Mutations in a minibinder against a bacterial FlgD/Vpr Ig-like domain

Target, from a FlgD/Vpr Ig-like domain-containing protein: MHQNYPNPFNPSTEIRFEIPTARDVQLRIYNQLGQTVRTLVDNRMKAGTYALEWDGQDQMGRSVASGVYFYNLEAGDFNQIRKMTLVK

Starting design, a 90-residue minibinder: SKVERFLRRKEKNAIENFEEMLAGGGLSKSELTESEKKVIALLFRMQLRKILRKIKKKIKREKIDLSKFRLVIYVNEDGDITSYEFEEIN

The site lay mostly on the target's strands, where Tyr30, Val68, Phe70 and Ile81 offered a hydrophobic surface bordered by polar and charged residues, including Asn72, Glu74, Asp77, Arg82 and Lys83. The starting binder laid its second helix across this surface and paired its second strand with the target's backbone at Asn79. All structures and binding effects described here were computed, and none were measured. Mutations always refer to the binder, and each design was made from the running best and compared with it.

The first design carried p.Phe44Val and p.Lys50Met, and its predicted affinity decreased. On the second helix, binder Lys50 had formed a salt bridge with target Glu74, despite lying near the like-charged target Arg28. Neutral methionine only grazed Glu74, and binder Lys54 lost its hydrogen bond to the backbone of target Gly76. Valine at 44 brushed target Ile81, as phenylalanine had. The lost ion pair was a plausible cost, and the starting design remained the running best.

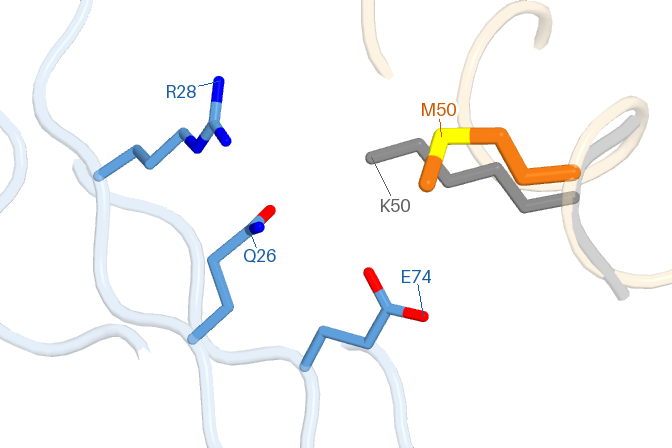
The mutation p.Lys50Met near target Gln26, Arg28 and Glu74, with the old side chain gray, the new one orange and target residues blue. Throughout, dashed lines are the polar contacts of just the one model drawn; some don't hold up in repeat predictions, and the text doesn't count them.

With p.Leu42Met and p.Leu43Ile, the modelled interaction got stronger. Isoleucine at 43 kept leucine's contacts with target Tyr30, Phe70 and Ile81 and also reached Asn72, while position 42 still only skimmed target Leu33 and Gly34. Along the same helix, binder Glu36, Ile40 and Met46 gained contacts with target Lys83, Ile81 and Tyr30, respectively, though some contacts elsewhere dropped away. The β-branched side chain may have seated the helix more snugly. Both mutations entered the running best.

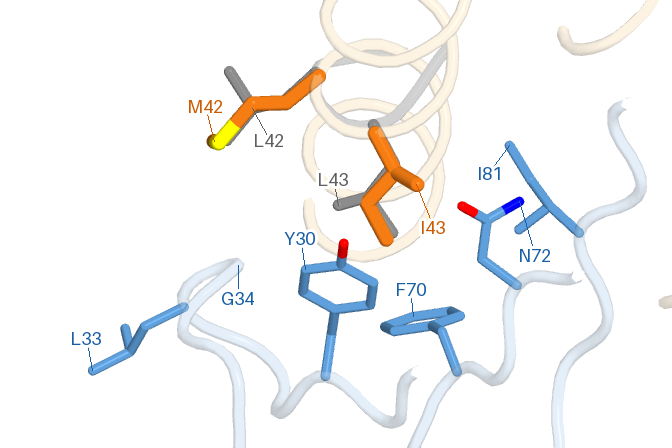
The mutations p.Leu43Ile and p.Leu42Met with target Tyr30, Leu33, Gly34, Phe70, Asn72 and Ile81.

Combining p.Ser28Lys, p.Phe44Leu and p.Gln47Met was predicted to impair binding severely. The binder could no longer be placed reliably, so there were no new contacts to read. Binder Gln47 had hydrogen-bonded to target Asn72 from the middle of the helix, which methionine's side chain could not be expected to do. Phe44 had made only light contacts and loop residue Ser28 no steady ones, but the blame could not be divided. All three mutations were dropped.

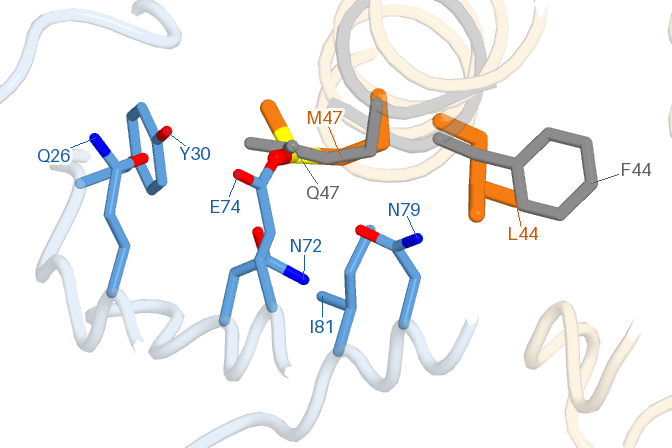
The mutations p.Gln47Met and p.Phe44Leu with target Gln26, Tyr30, Asn72, Glu74, Asn79 and Ile81.

The design with p.Glu16Lys, p.Phe18Tyr and p.Lys54Arg was expected to be a stronger binder. Binder Lys54 had only grazed target Gly76, whereas arginine hydrogen-bonded to that residue's backbone and formed salt bridges with target Glu74 and Asp77. Its long reach and broad guanidinium group seemed well suited to this acidic corner. On the first helix, Lys16 stayed clear of the target and Tyr18 brushed target Ile81. Arginine was the likeliest contributor, though it was not tested alone, and all three were carried forward.

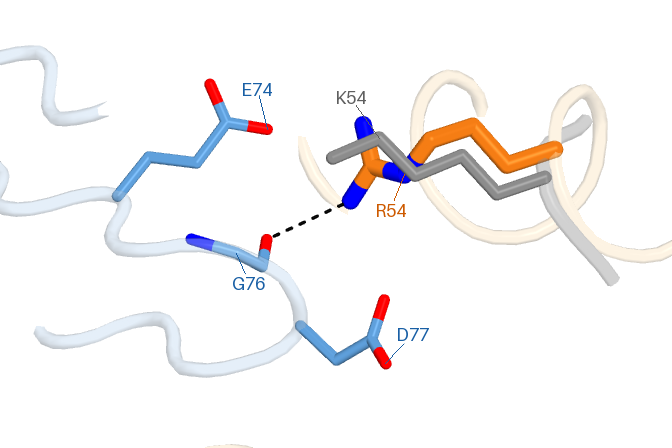
The mutation p.Lys54Arg with target Glu74, Gly76 and Asp77.

The pair p.Leu32Phe and p.Phe44Pro left the binder far less likely to bind, by the model. No dependable placement emerged. Both original residues had touched the target only lightly, Leu32 from a loop near target Lys83 and Phe44 near target Asn79 and Ile81, so their contacts explained little. Proline lacks a backbone amide hydrogen and may have disrupted the main binding helix. Neither mutation was kept.

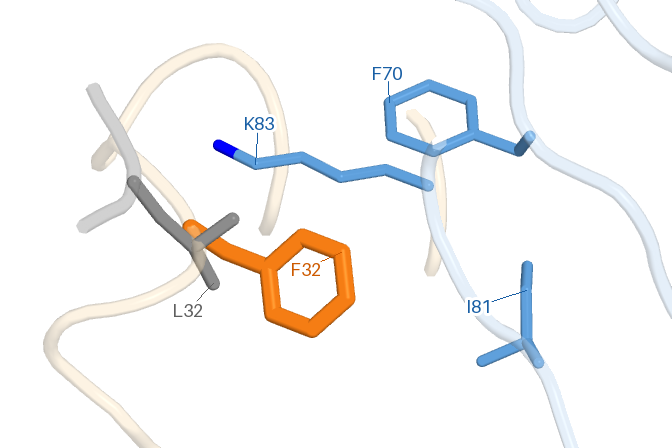
The mutation p.Leu32Phe with target Phe70, Ile81 and Lys83.

For p.Glu36Ile with p.Phe44Glu, predicted affinity decreased sharply. The arrangement of the complex became uncertain. Binder Glu36 had done two jobs, resting against target Val68 and Phe70 while its carboxylate paired with target Lys83. Isoleucine could supply only the hydrophobic part, and glutamate at 44 put a charge where the binder had faced nonpolar target Ile81. Either could have mattered, and the running best stood.

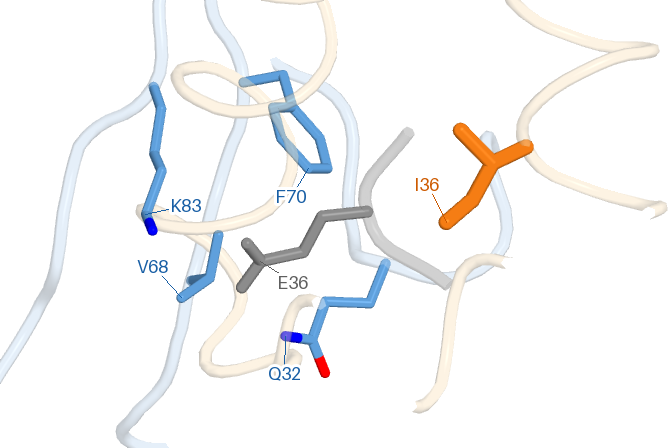
The mutation p.Glu36Ile, laid onto the earlier design's pose, with target Gln32, Val68, Phe70 and Lys83.

On the second strand, p.Asp80His, p.Thr82Val and p.Tyr84Asn were together predicted to impair binding. Binder Asp80 had hydrogen-bonded to target Gln80 and formed a salt bridge with target Arg82; histidine lay against target Gln80 and Ile81 but made neither bond. Val82 preserved the contact with target Phe78, and Asn84 replaced tyrosine's packing against target Asp77 with a hydrogen bond. That new bond apparently did not offset the losses, and the design was set aside.

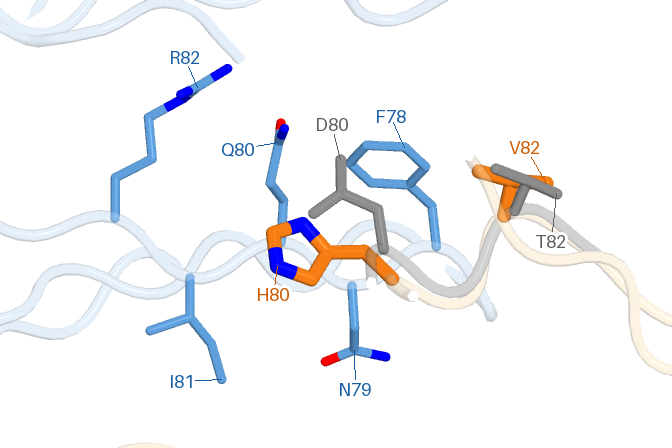
The mutations p.Asp80His and p.Thr82Val with target Phe78, Asn79, Gln80, Ile81 and Arg82.

With p.Val39Ala, p.Arg54Ala and p.Asp80Ser, the modelled interaction got much weaker. Each mutation shortened a side chain at the interface. Ala39 still met target Gln32 but no longer reached Phe70, Ala54 lost all of arginine's contacts, and Ser80 touched target Gln80 without the former hydrogen bond or the bridge to target Arg82. A few contacts appeared elsewhere, but they seemed a poor exchange for losses on both the helix and the strand. The running best was retained.

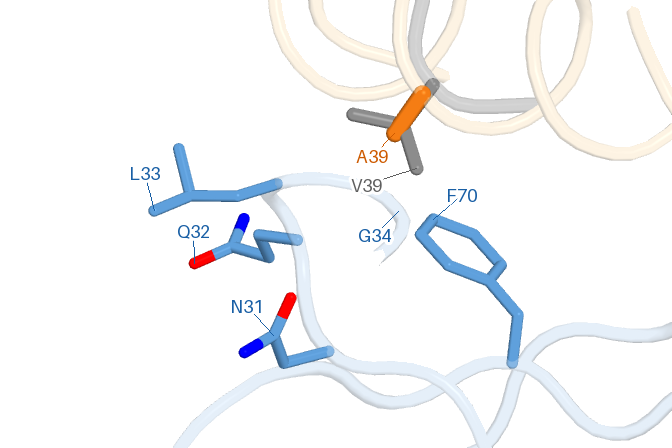
The mutation p.Val39Ala with target Asn31, Gln32, Leu33, Gly34 and Phe70.

After p.Ile43Leu, p.Gln47Asn and p.Arg54Lys, predicted affinity was essentially unchanged. Leu43 gave up the contact with target Asn72, but the shorter amide of Asn47 still hydrogen-bonded to that residue. Lys54 kept the bond to the backbone of target Gly76 without arginine's salt bridges, and binder Lys50 settled against target Glu74. These conservative swaps were tolerated as a set, a caution against treating each lost contact as essential. They were not adopted.

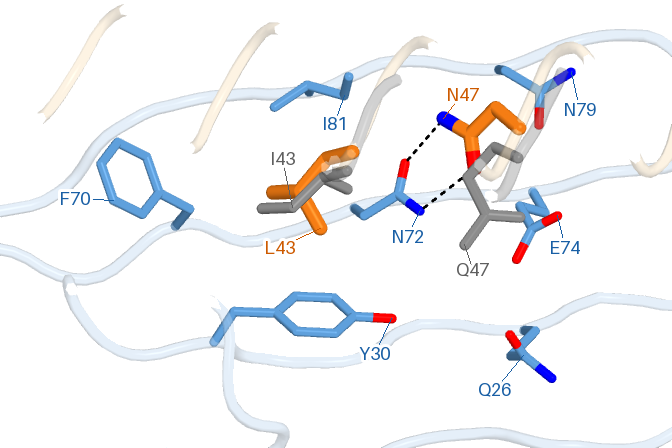
The mutations p.Gln47Asn and p.Ile43Leu with target Gln26, Tyr30, Phe70, Asn72, Glu74, Asn79 and Ile81.

The design bearing p.Asp80Thr and p.Tyr84Lys was expected to be a weaker binder. Thr80 touched target Phe78 in place of Gln80 and Arg82, and Lys84 made no steady contact, despite a charge that might have suited target Asp77. Binder Ser83 gained a backbone hydrogen bond to that aspartate, while binder Arg54 lost its bridge to it. The strand appeared to have shifted, perhaps for want of the Asp80 anchor. Both mutations were discarded.

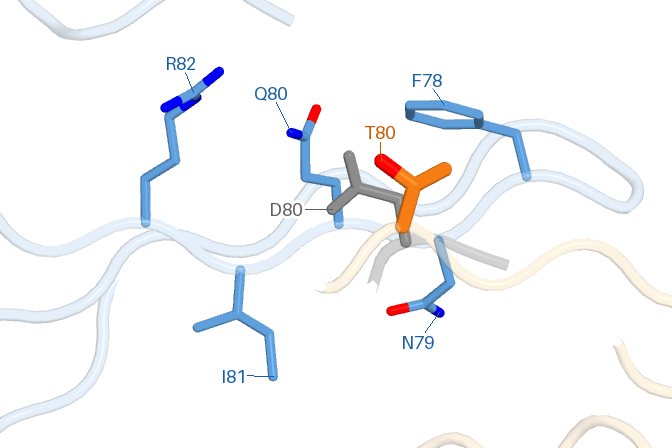
The mutation p.Asp80Thr with target Phe78, Asn79, Gln80, Ile81 and Arg82.

Introducing p.Glu36Leu and p.Lys50Arg caused a large decrease in predicted affinity. The model found no convincing bound position. Arginine preserved the charge of binder Lys50, which had engaged target Gln26 and Glu74, although its bulk may have been awkward beside target Arg28. Leucine removed the charge that had paired with target Lys83. With Phe44 intact this time, suspicion of hydrophobic residues at 36 grew. The running best did not change.

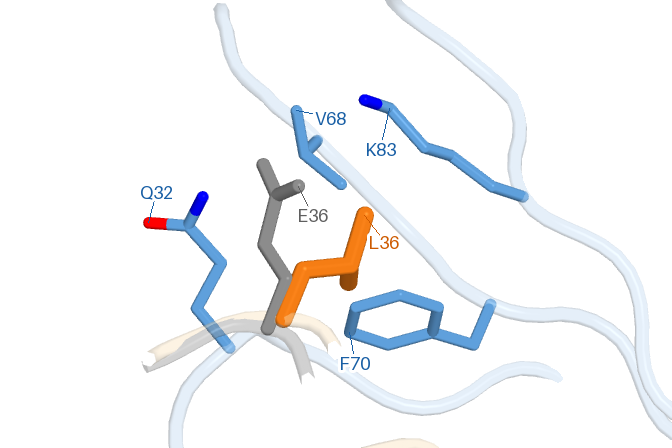
The mutation p.Glu36Leu, laid onto the earlier design's pose, with target Gln32, Val68, Phe70 and Lys83.

The set p.Glu36Ile, p.Phe44Glu and p.Lys50His was far less likely to bind, by the model. Its placement was again unresolved. Histidine is shorter than lysine and mostly neutral, making it an unlikely substitute in the salt bridge with target Glu74. However, the other two mutations had already unsettled the complex without it, so this showed only that histidine did not rescue them. None was kept.

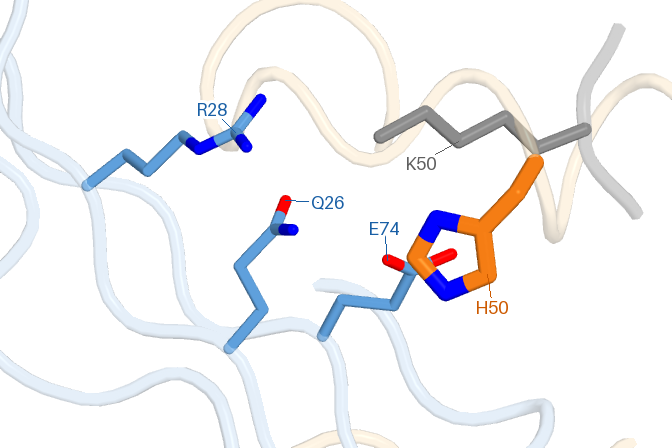
The mutation p.Lys50His, laid onto the earlier design's pose, with target Gln26, Arg28 and Glu74.

Together, p.Gly26Glu, p.Ser28Asn and p.Ile51Leu were predicted to improve binding. In the binder's loop, Ser28 had only skimmed target Arg82, whereas asparagine rested against it and hydrogen-bonded to target Gln3. On the helix, Leu51 made fuller contact with target Asp77 than isoleucine had. Binder Glu26, like the glycine before it, had no steady partner. The gain plausibly came from the rim of the interface, and this design became the running best.

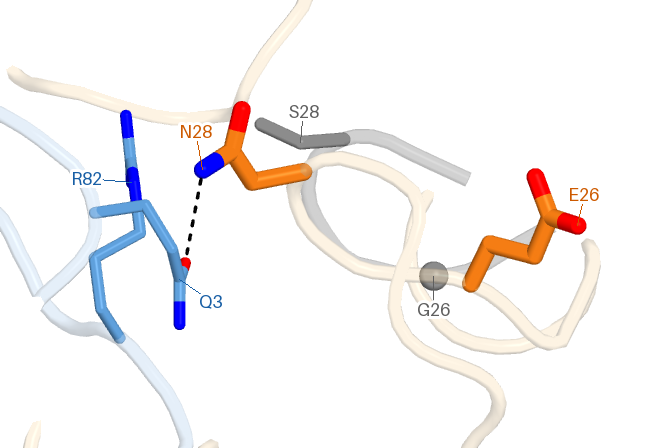
The mutations p.Ser28Asn and p.Gly26Glu with target Gln3 and Arg82.

With p.Leu27Glu, p.Glu36Leu and p.Gln47Ala, the design was expected to be a much weaker binder. It had no well-defined position on the target. The mutations removed the side chains that had formed the salt bridge to target Lys83 and the hydrogen bond to target Asn72, and put a charge at a loop position that had brushed target Ile81 and Arg82. This matched the other replacements of Glu36, without isolating it. The design was abandoned.

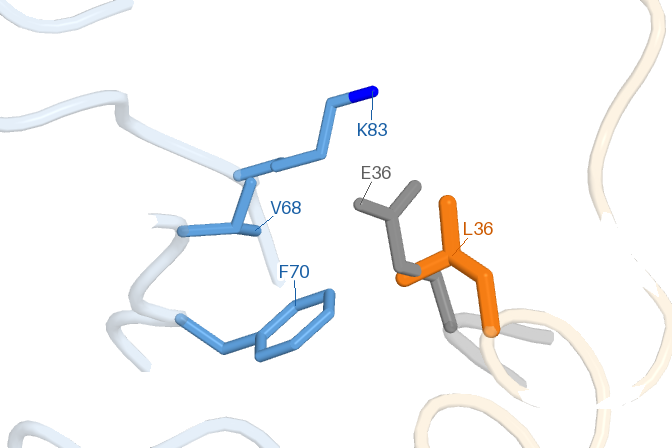
The mutation p.Glu36Leu with target Val68, Phe70 and Lys83.

The combination of p.Leu27Asn, p.Arg54Glu and p.Asp80Tyr made the modelled interaction far weaker. Glu54 made no steady contact, probably repelled by target Glu74 and Asp77. Tyr80 lay against target Asn79 and Ile81, forfeiting aspartate's bonds to target Gln80 and Arg82. In the loop, Asn27 was out of contact and binder Asn28 lost its hold on target Gln3 and Arg82. Aromatic bulk did not appear to make up for lost charge pairing, and the running best stayed.

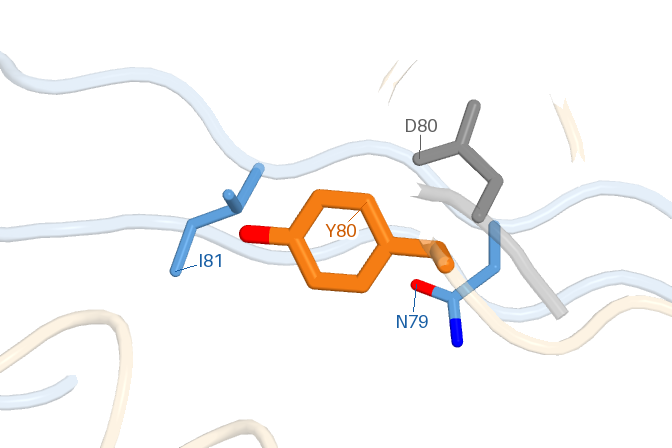
The mutation p.Asp80Tyr, with the old binder laid onto the new pose, beside target Asn79 and Ile81.

Predicted affinity decreased with p.Ile43Leu and p.Lys60Glu. Leucine again kept target Tyr30, Phe70 and Ile81 but missed Asn72, and binder Asn28 lost its contacts. Position 60, further along the helix, made no steady contact with either side chain. Since Leu43 had been tolerated in another combination, the charge reversal or the loosened loop may have contributed, and the contacts did not settle the cause. Neither mutation was carried forward.

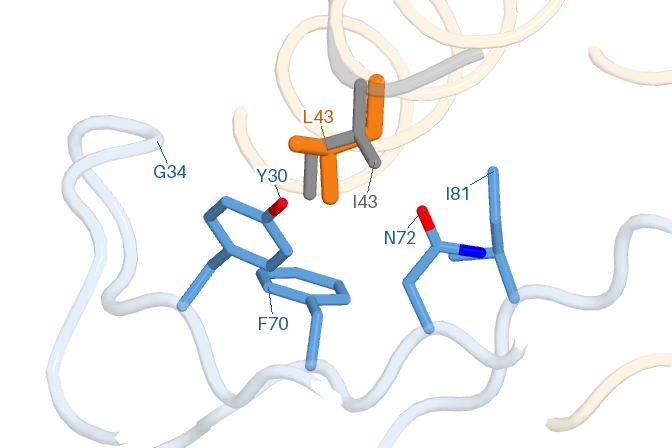
The mutation p.Ile43Leu with target Tyr30, Gly34, Phe70, Asn72 and Ile81.

Making p.Leu27Val, p.Ala41Leu and p.Asp78Gln left the modelled interaction about as strong as before. In the loop before the second strand, Gln78 replaced aspartate's salt bridge to target Arg82 with a hydrogen bond. Val27 and Leu41 had no steady target contacts. Binder Asn28 lost its bond to target Gln3, while binder Gln47 gained contact with target Glu74. A neutral polar residue seemed adequate at 78, perhaps because binder Asp80 still supplied a negative charge. The running best was left in place.

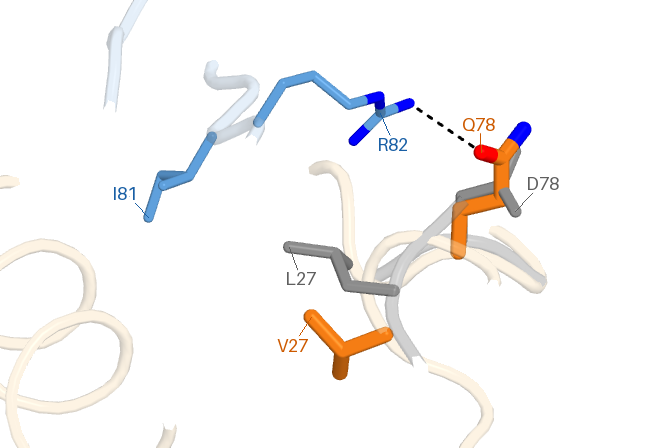
The mutations p.Asp78Gln and p.Leu27Val with target Ile81 and Arg82.

A design with p.Ile43Met, p.Met46Tyr and p.Ile81Val was predicted to impair binding greatly. Met43 missed target Asn72, and the bulkier, stiffer Tyr46 lost methionine's contact with target Tyr30. Binder Val81 preserved both the backbone pairing and the packing with target Asn79. Elsewhere, binder Lys50 came close to positive target Arg28, and binder Asn28 and Asp78 lost their links to target Arg82. A poorer helix fit may have spread across the interface. These mutations were dropped.

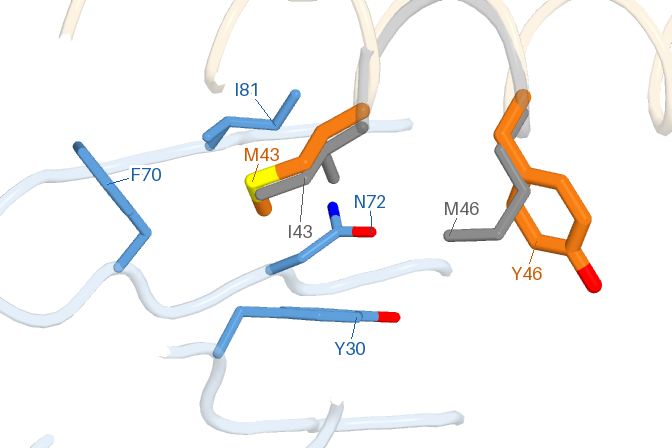
The mutations p.Ile43Met and p.Met46Tyr with target Tyr30, Phe70, Asn72 and Ile81.

The best design overall carried p.Glu16Lys, p.Phe18Tyr, p.Gly26Glu, p.Ser28Asn, p.Leu42Met, p.Leu43Ile, p.Ile51Leu and p.Lys54Arg. It was expected to be a much stronger binder than the start, and its interface was predicted with confidence.

Final design: SKVERFLRRKEKNAIKNYEEMLAGGELNKSELTESEKKVIAMIFRMQLRKLLRRIKKKIKREKIDLSKFRLVIYVNEDGDITSYEFEEIN

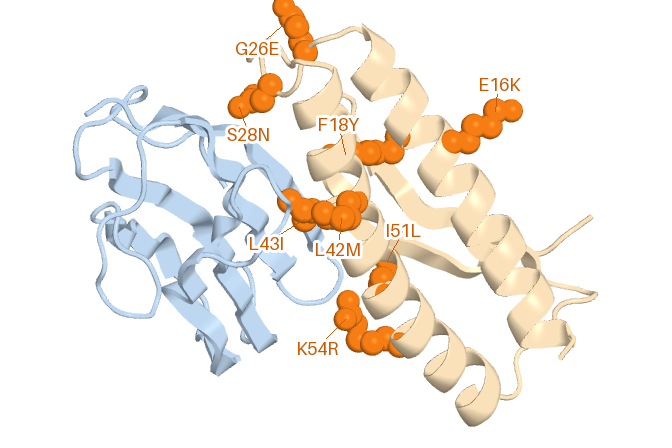
The whole final complex, with the target pale blue, the binder pale orange and side chains that differ from the start as orange spheres.

Although no mutation was tested alone, the predictions favored a helix covering target Tyr30, Phe70 and Ile81 with aliphatic side chains: binder Val39, Ile40, Ile43 and Met46, with Phe44 alongside. Around that core they favored complementary polar groups. These were glutamate at 36 for target Lys83, an amide at 47 for target Asn72, lysine at 50 for target Glu74, and a positive residue at 54, arginine in the best design, for the corner formed by target Glu74, Gly76 and Asp77. On the strand, the favored arrangement paired the backbone of binder Ile81 with target Asn79 and kept binder Asp80 facing target Gln80 and Arg82. Binder Asn28 and Leu51 added contacts at the rim, and position 78 accepted aspartate or glutamine.

The predictions disfavored designs that put a hydrophobic residue at 36, removed the amide at 47, took the positive charge from 50 or 54, or replaced Asp80 or Phe44. Alanine at 39, tyrosine at 46 and proline within the binding helix also appeared only in designs expected to bind much more weakly.